The binder covers a mixed surface on a bacterial DUF1638 domain-containing protein: a patch of aromatic and aliphatic side chains supplied by helices, a strand and loops, together with polar and charged groups. The binder is a 63-residue helical minibinder that meets this surface mainly through its first helix, with help from its third.

Target sequence: MEEKAVLVVCESIAPEIEKLAPEHLDVRVLEFGLHNHPDKLNERLRGCLAEIEEDGSYEVALLGYGLCSEGIVGLKPQRVKLVIPRTDDCIALFLGSRERYLEESRREPGTFYLTKGWIEHGETPLAVYNREVPWVKKYPPEKAHWLAREVMRNYRRVALIDTGAYDLTAYEEYARKTAETFNMKYEVIPGSLNLLEKLLAGHWDGNFLVIEPGQEVKREMFY

Starting binder sequence: MPAFFYYILRQLRRLLKKLSKEEAKKIQKEFDEEMKKVEEEGDDDKEARVIFKYIRKAEKLLQ

Predicted structure:
Amino acid sequence: MEEKAVLVVCESIAPEIEKLAPEHLDVRVLEFGLHNHPDKLNERLRGCLAEIEEDGSYEVALLGYGLCSEGIVGLKPQRVKLVIPRTDDCIALFLGSRERYLEESRREPGTFYLTKGWIEHGETPLAVYNREVPWVKKYPPEKAHWLAREVMRNYRRVALIDTGAYDLTAYEEYARKTAETFNMKYEVIPGSLNLLEKLLAGHWDGNFLVIEPGQEVKREMFY
Amino acid sequence: MPAFFYYILRQLRRLLKKLSKEEAKKIQKEFDEEMKKVEEEGDDDKEARVIFKYIRKAEKLLQ
Repeated sequence: MEEKAVLVVCESIAPEIEKLAPEHLDVRVLEFGLHNHPDKLNERLRGCLAEIEEDGSYEVALLGYGLCSEGIVGLKPQRVKLVIPRTDDCIALFLGSRERYLEESRREPGTFYLTKGWIEHGETPLAVYNREVPWVKKYPPEKAHWLAREVMRNYRRVALIDTGAYDLTAYEEYARKTAETFNMKYEVIPGSLNLLEKLLAGHWDGNFLVIEPGQEVKREMFY
Repeated sequence: MPAFFYYILRQLRRLLKKLSKEEAKKIQKEFDEEMKKVEEEGDDDKEARVIFKYIRKAEKLLQ
């Protein structure tokens, strides 16, 4: 890509970005917890976009985010092109298409997806169960066990996504242990770097929104 | 709110998509109001219980 670009992503996809991103691409990583509050995600993205545009050196801002419960609706670049995958959330990025995401969701709606980034940067049910996350350590083990089980009660499958970005072996044991602890099925499912590769290479086909300066991101653009 | 609660917030959002637009808006408004009060207290247990409460409300409406 000849245009000067910056990428803004959730820390959950950082491993895939590390595999794919050229050394000179500027990358801004946002914390996982922003998805809990779509309006806070929106506020943070507006702030990032404003900073990117004030810098003045960028022609393109790339987002490693999908619709994300409408957290990106209303973003309006003034000076840069804004490029967004036409997906519902970050899981579709790991699976390589919106179609794959919908297919997996229909096959098992109660799927708990894992990747390296999710395991390392997310607060996983196993980490909460074992009281390995700071906020849960103030509770006795039985409360931590109860909370982890209640959060997971409607999940039936742990699906470790093999995106091809890293050696999966180290994460299979963790994912299997998660499934065993919560009495769920364990599967490794194929993922794909295809959407992320196209995003970073500037190959923005119909699977992407290219928002020109002065245009506003609207929910209906994703359908 | 702990990042871990993403998993039950996602469950609630999926349930709301199955409701009528009017029902979903009403539930969302009530949830937002109650969660805001509880978040000011900084009590993780109360935050989780509010999310569970509204999951149960949404499930009941879908019966």

All structures and binding effects described here are model predictions, and experiments might show something different. Each round mutates the best design so far, initially the starting binder. Mutated residues always belong to the binder, and their contact partners to the target.

Round 1 tries P2H+Y6H+R13S. P2 touches target N36 and W135, Y6 lies against F32, H35 and W118, and R13 hydrogen bonds to the backbone of H35 and N36. Predicted affinity is essentially unchanged, and the starting design stays. Both histidines keep the old contacts, while S13 only grazes S69, suggesting that the arginine's hydrogen bonds are dispensable here.

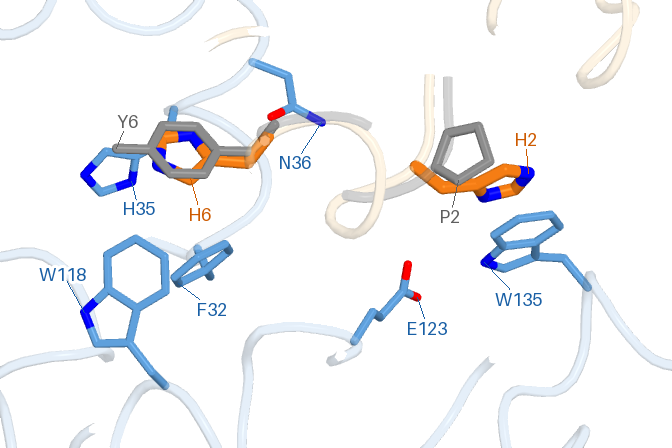
Y6H and P2H near target F32, H35, N36, W118 and W135, with old side chains gray, new ones orange and target residues blue. Only one of the repeated predictions is pictured each time, with dashes for its possible hydrogen bonds; the description keeps to bonds found in a majority of the models.

Round 2 makes Y7F+I8D+R13D in the first helix. Y7 rests on target F112, W118 and V151 and hydrogen bonds to W118, I8 touches V151, and R13 reaches H35 and N36. The variant is predicted to bind far worse. It cannot be placed reliably, but one plausible cost is putting a carboxylate beside nonpolar V151.

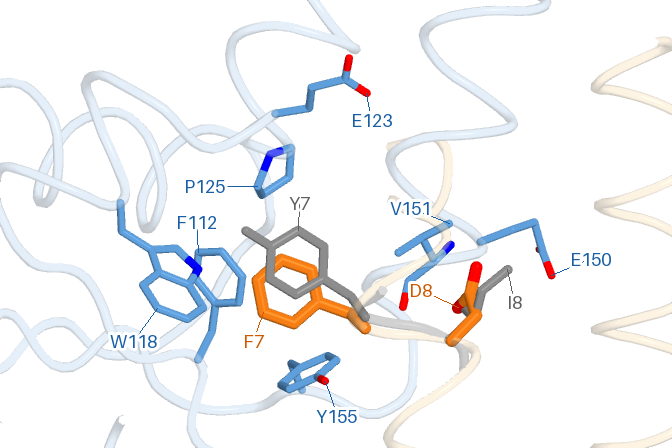
Y7F and I8D, overlaid on the earlier pose, with target F112, W118, V151 and Y155.

In round 3, F5P+R10Q replaces a ring that contacts target W135 and L147 and an arginine that forms a salt bridge with D89 and a hydrogen bond with Y101. Predicted affinity falls sharply, and no dependable binding geometry emerges. Proline lacks a backbone NH and may disturb the first helix, while neutral glutamine cannot form a salt bridge; either could be responsible.

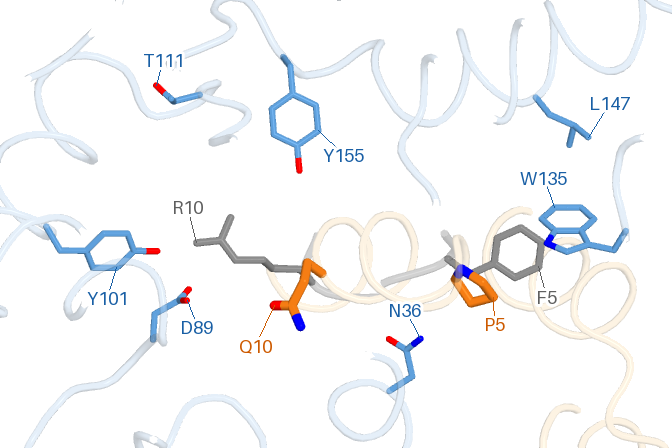
R10Q and F5P with target D89, Y101, W135 and L147.

Round 4 pairs Y7F+R56Y, removing the hydroxyl that bonds to target W118 and changing a third-helix residue with no steady partner. The calculation shows no clear preference, so neither is kept. F7 still sits on F112 and W118, and Y56 hydrogen bonds to E150 and leans on R153. The hydroxyl at position 7 seems expendable, although the new contacts could mask a cost.

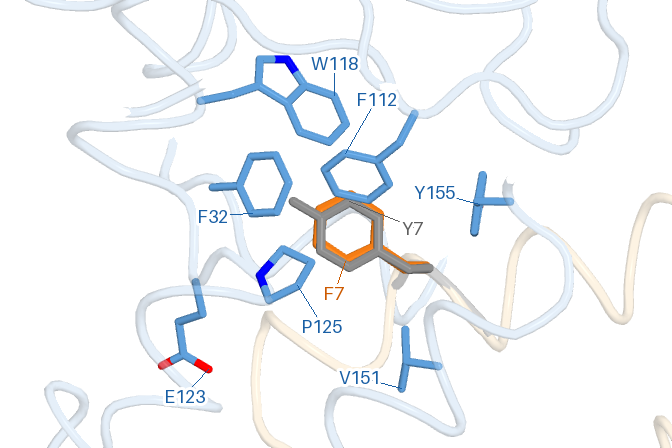
Y7F among target F112, W118, P125, V151 and Y155.

Round 5 introduces A3Q+F4K+L9Q. A3 touches target F32 and E123, L9 touches N36, and F4 nestles among E123, T124, P125, V128, W135, A148 and V151. This combination is strongly disfavored by the calculation. Its placement is uncertain, but lysine would probably pay heavily to shed water in the largely nonpolar pocket around position 4.

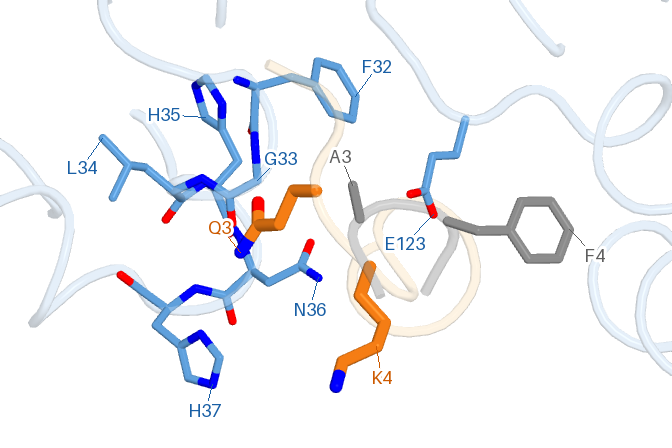
F4K and A3Q, overlaid on the earlier pose, with target F32, H35, N36 and E123.

Round 6 combines F5P+Y7F, altering the ring against target W135 and L147 and the ring against F112, W118 and V151. The result is a much poorer predicted binder, with no trustworthy model of its contacts. Since Y7F is tolerated in round 4, proline is the likelier cause.

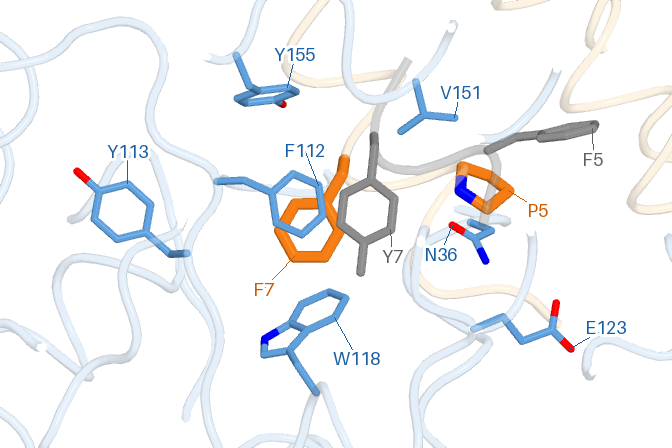
Y7F and F5P with target N36, F112, W118 and V151.

Round 7 tests Y6Q+F52L. Y6 contacts target F32, H35 and W118, while F52, on the third helix, covers L147, E150 and V151. Predicted binding holds about level, and the starting design remains. Q6 turns to N36, L52 touches only E150, and binder R56 gains a salt bridge to E150. Neither ring appears essential, perhaps because other contacts compensate.

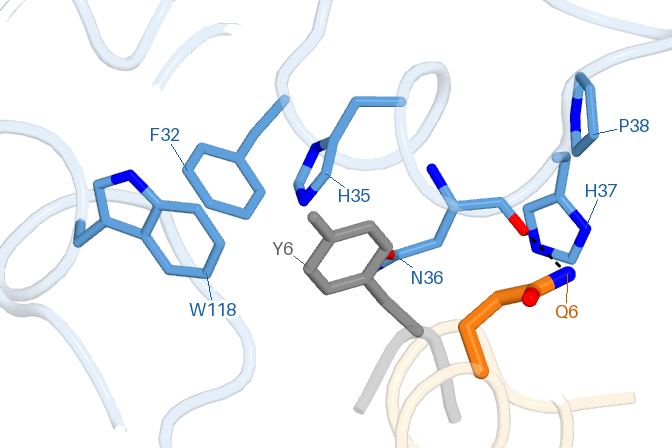
Y6Q beside target F32, H35, N36 and W118.

Round 8 brings F4Y+F52M+E59F. F4 fills the pocket by target P125 and V128, F52 lies on L147, E150 and V151, and E59 just brushes N154. Together they are predicted to diminish binding. Y4 lies against W135, Y139 and L147, and the backbone bonds from positions 3 and 4 to E123 disappear, although M52 and F59 both find partners. The pocket may have no room for an added hydroxyl.

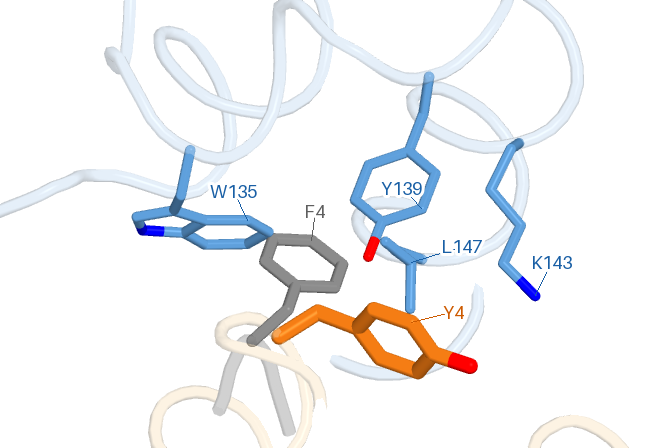
F4Y with target W135, Y139, K143 and L147, the old binder overlaid on the new pose.

Round 9 applies F5H+Y6F+E59R. F5 meets target W135 and L147, Y6 meets F32, H35 and W118, and E59 scarcely reaches N154. Predicted affinity falls steeply, leaving the contacts unresolved. Because position 6 has accepted larger changes and position 59 is peripheral, suspicion rests on the more polar histidine at position 5.

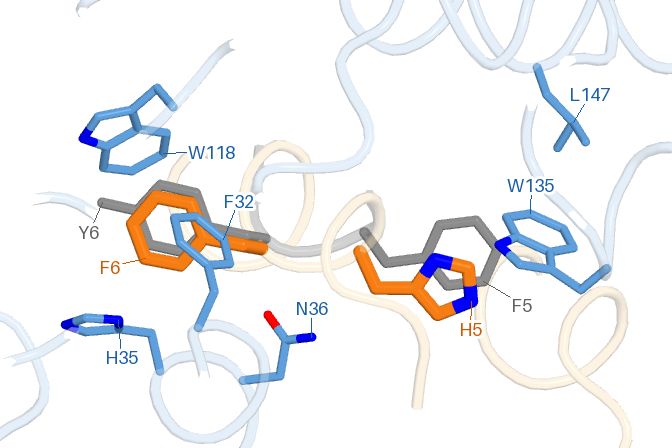
Y6F and F5H with target F32, H35, W118, W135 and L147.

Round 10 tries Y7F+A48I. Y7 hydrogen bonds to target W118 within the aromatic patch, and A48, on the third helix, makes only glancing contact with L147. The pair is predicted to boost binding and becomes the best design so far. F7 contacts F112, W118, P125 and V151, I48 reaches Y139 and L147, and binder D44 gains a hydrogen bond to Y139. As Y7F brings no gain in round 4, the larger isoleucine filling spare space is a reasonable explanation, though it is not tested alone.

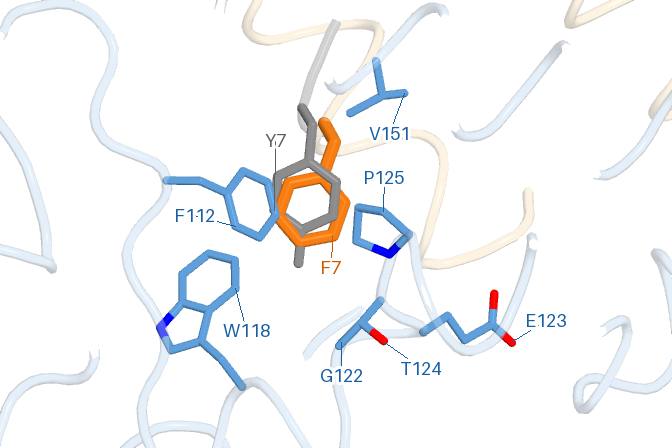
Y7F with target F112, W118, P125 and V151.

Round 11 adds Y6S+F52Q+I55D to that design. Y6 rests on target F32, H35 and W118, F52 now covers W146, L147 and E150, and I55 has no lasting target contact. The variant is predicted to bind worse. The binder shifts, with S6 hydrogen bonding to N36 and Q52 to E150, while D55 finds no partner. Giving up so much nonpolar surface at once may loosen the interface or the binder's own fold.

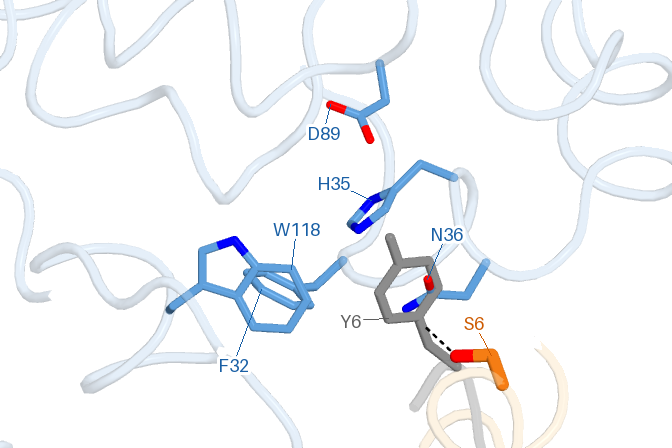
Y6S near target F32, H35, N36 and W118.

In round 12, F5P+R13M changes a ring touching target W135 and an arginine now hydrogen bonded to S69. The calculation heavily disfavors the pair. P5 still touches W135 and M13 skims N36, but the binder moves and its first two residues lose contacts with N36. This fits the idea that proline distorts the start of the helix.

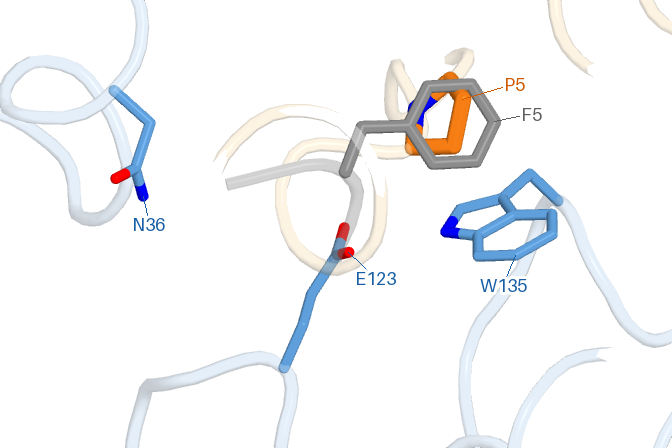
F5P with target N36, E123 and W135.

Round 13 makes Y6Q+R10Q+R14H along the first helix. Y6 lies on target F32, H35 and W118, R10 bonds to D89 and Y101, and R14 lightly touches P109, T111 and Y155. These mutations are predicted to diminish binding greatly. Q6 ends up by G33, Q10 by N36, and H14 without a steady partner. Given the tolerance of Y6Q in round 7, the lost salt bridge is a likely cost.

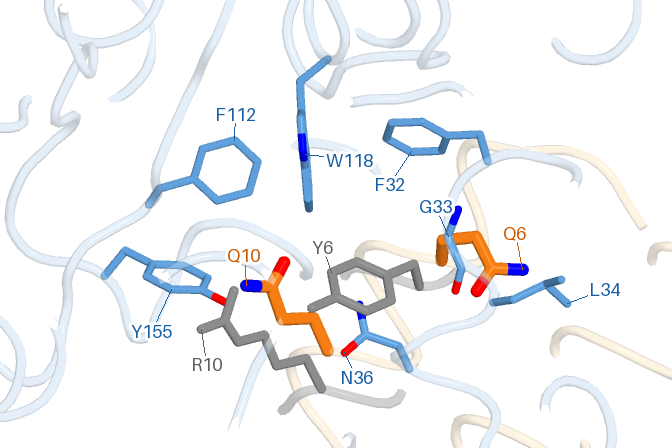
Y6Q and R10Q with target F32, G33, N36 and W118.

Round 14 tests F4V+F7I+F52S. F4 occupies the pocket by target P125 and V128, F7 sits on F112, W118, P125 and V151, and F52 covers W146, L147 and E150. Predicted affinity rises, and this variant, still carrying I48, becomes the best design so far. V4 keeps the backbone bond to E123 and much of the pocket, I7 retains its predecessor's partners and adds Y155, and S52 hydrogen bonds to E150. Binder F5 gains contact with V151, and binder Q11 with N154 and Y155. Smaller nonpolar side chains may let the first helix seat more snugly, but no single mutation can take the credit.

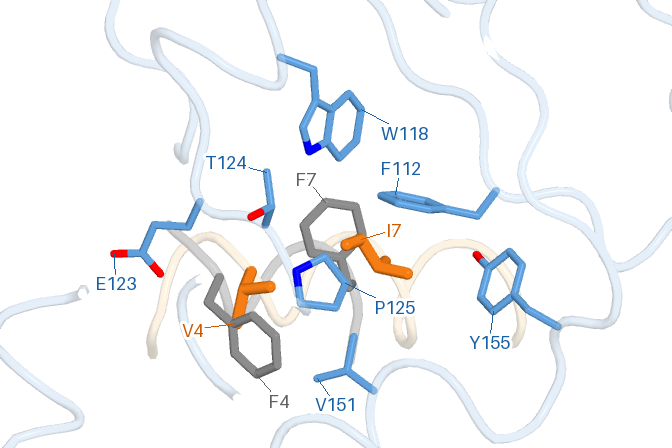
F4V and F7I among target F112, W118, E123, P125, V151 and Y155.

Round 15 introduces Y6Q+R10Q+S52F. Y6 touches target H35 and W118, R10 engages D89, Y101 and Y113, and S52 bonds to E150. This is a far poorer predicted binder, and its position on the target is undetermined. Q6 and F52 have each been accommodated before, which again points toward the loss of R10.

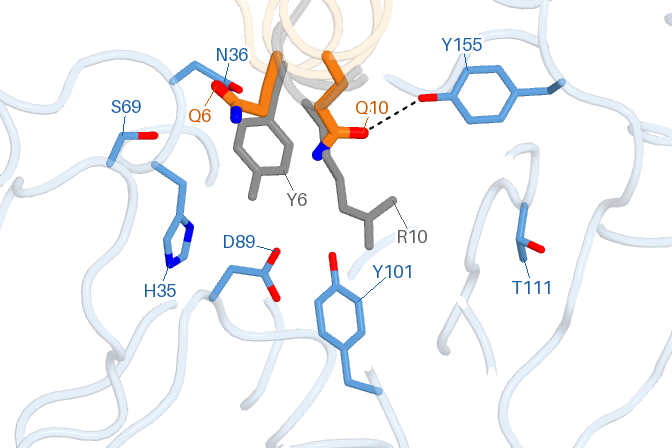
R10Q and Y6Q with target H35, N36, D89 and Y101.

Round 16 applies I7F+Q11G+R56Y. I7 lies in the patch around target F112 and W118, Q11 hydrogen bonds to Y155 and the P109 backbone, and R56 sits near the like charge of R153. The variant is predicted to bind about as well and is not carried forward. F7 reproduces the isoleucine's contacts, G11 hardly reaches Y155, and Y56 has no stable partner. Position 7 apparently accepts either hydrophobic shape, and relief of charge repulsion might offset the lost glutamine bonds.

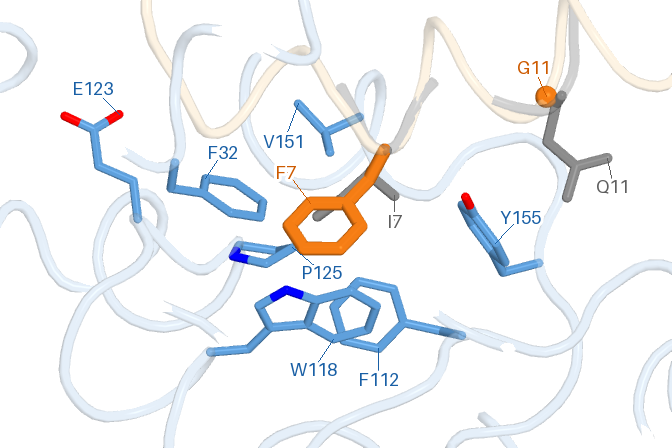
I7F and Q11G with target F112, W118, P125, V151 and Y155.

Round 17 combines F5P+Y6Q, where F5 now contacts target V151 and Y6 contacts H35 and W118. Predicted affinity falls a long way. In a shifted arrangement, P5 meets W135 and L147 and Q6 meets N36 and H37, while binder M1 and P2 let go of N36. New polar contacts elsewhere apparently cannot make up for the proline's presumed effect on the helix.

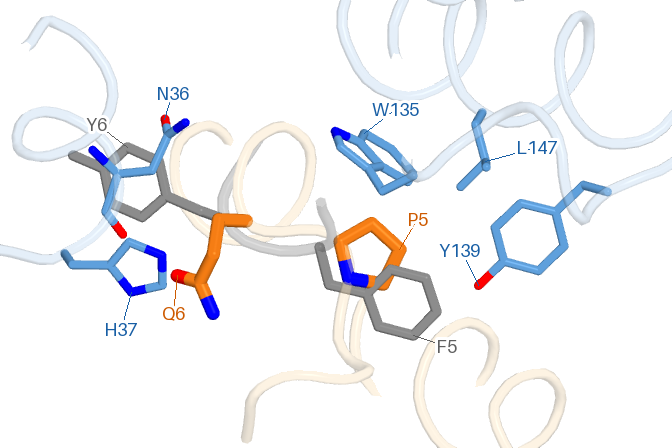
Y6Q and F5P with target N36, H37, W135 and L147, the old binder overlaid on the new pose.

Round 18 tries M1G+R13Q. M1 rests against target N36, and R13 touches P38 and hydrogen bonds to S69 and the backbone of H35 and N36. The pair is disfavored by the calculation. Neither new residue holds a contact, and hydrogen bonds from binder R14 to P109 and binder E39 to H37 vanish. Since R13S is tolerated in round 1, the cost may come from losing M1, or from weakening both contacts with N36 together.

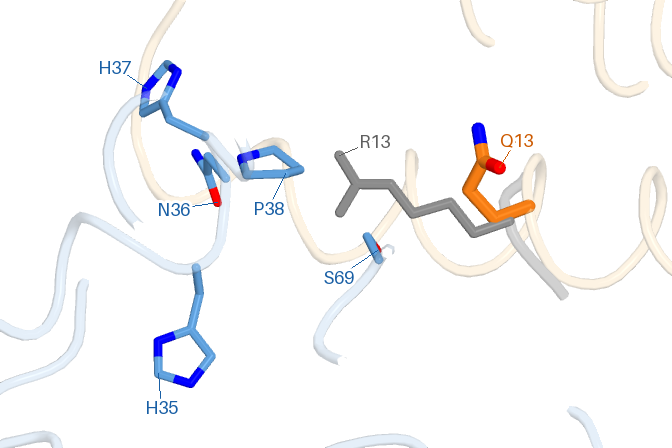
R13Q beside target H35, N36, H37, P38 and S69.

The best design overall is that of round 14. It differs from the start by F4V+Y7I+A48I+F52S and is predicted to bind far better, with a confidently modelled interface.

Final binder sequence: MPAVFYIILRQLRRLLKKLSKEEAKKIQKEFDEEMKKVEEEGDDDKEIRVISKYIRKAEKLLQ

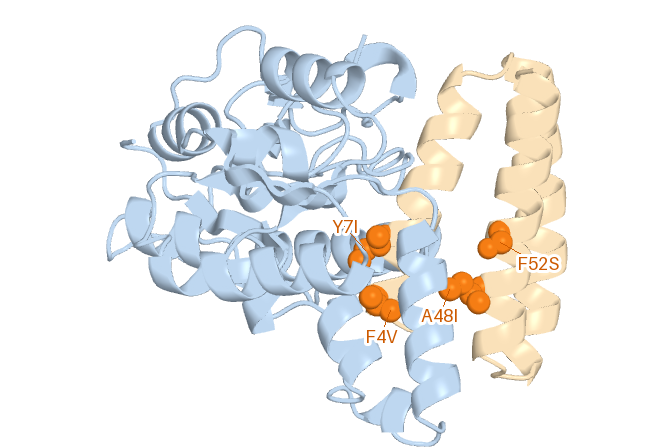
The whole final complex, with the target pale blue, the binder pale orange and side chains that differ from the start as orange spheres.

Against this target, the predictions favor an intact first helix with a nonpolar face. Position 4 suits a hydrophobic side chain such as valine against target P125, V128 and V151, with its backbone bonded to E123. Position 7 suits isoleucine or phenylalanine against F112 and W118 and needs no hydroxyl. Phenylalanine at position 5 and arginine at position 10, paired with target D89, are best retained: every variant replacing either is predicted to bind far worse, though always alongside other mutations.

On the third helix, the favored combination has isoleucine at position 48 against the target helix bearing W146 and V151, and serine at position 52 bonding to E150. Positions 6, 11 and 13 tolerate some substitutions, depending on their company. The predictions argue against proline or histidine at position 5, lysine or tyrosine at position 4, aspartate at position 8, and removing the contacts of positions 1 and 13 together.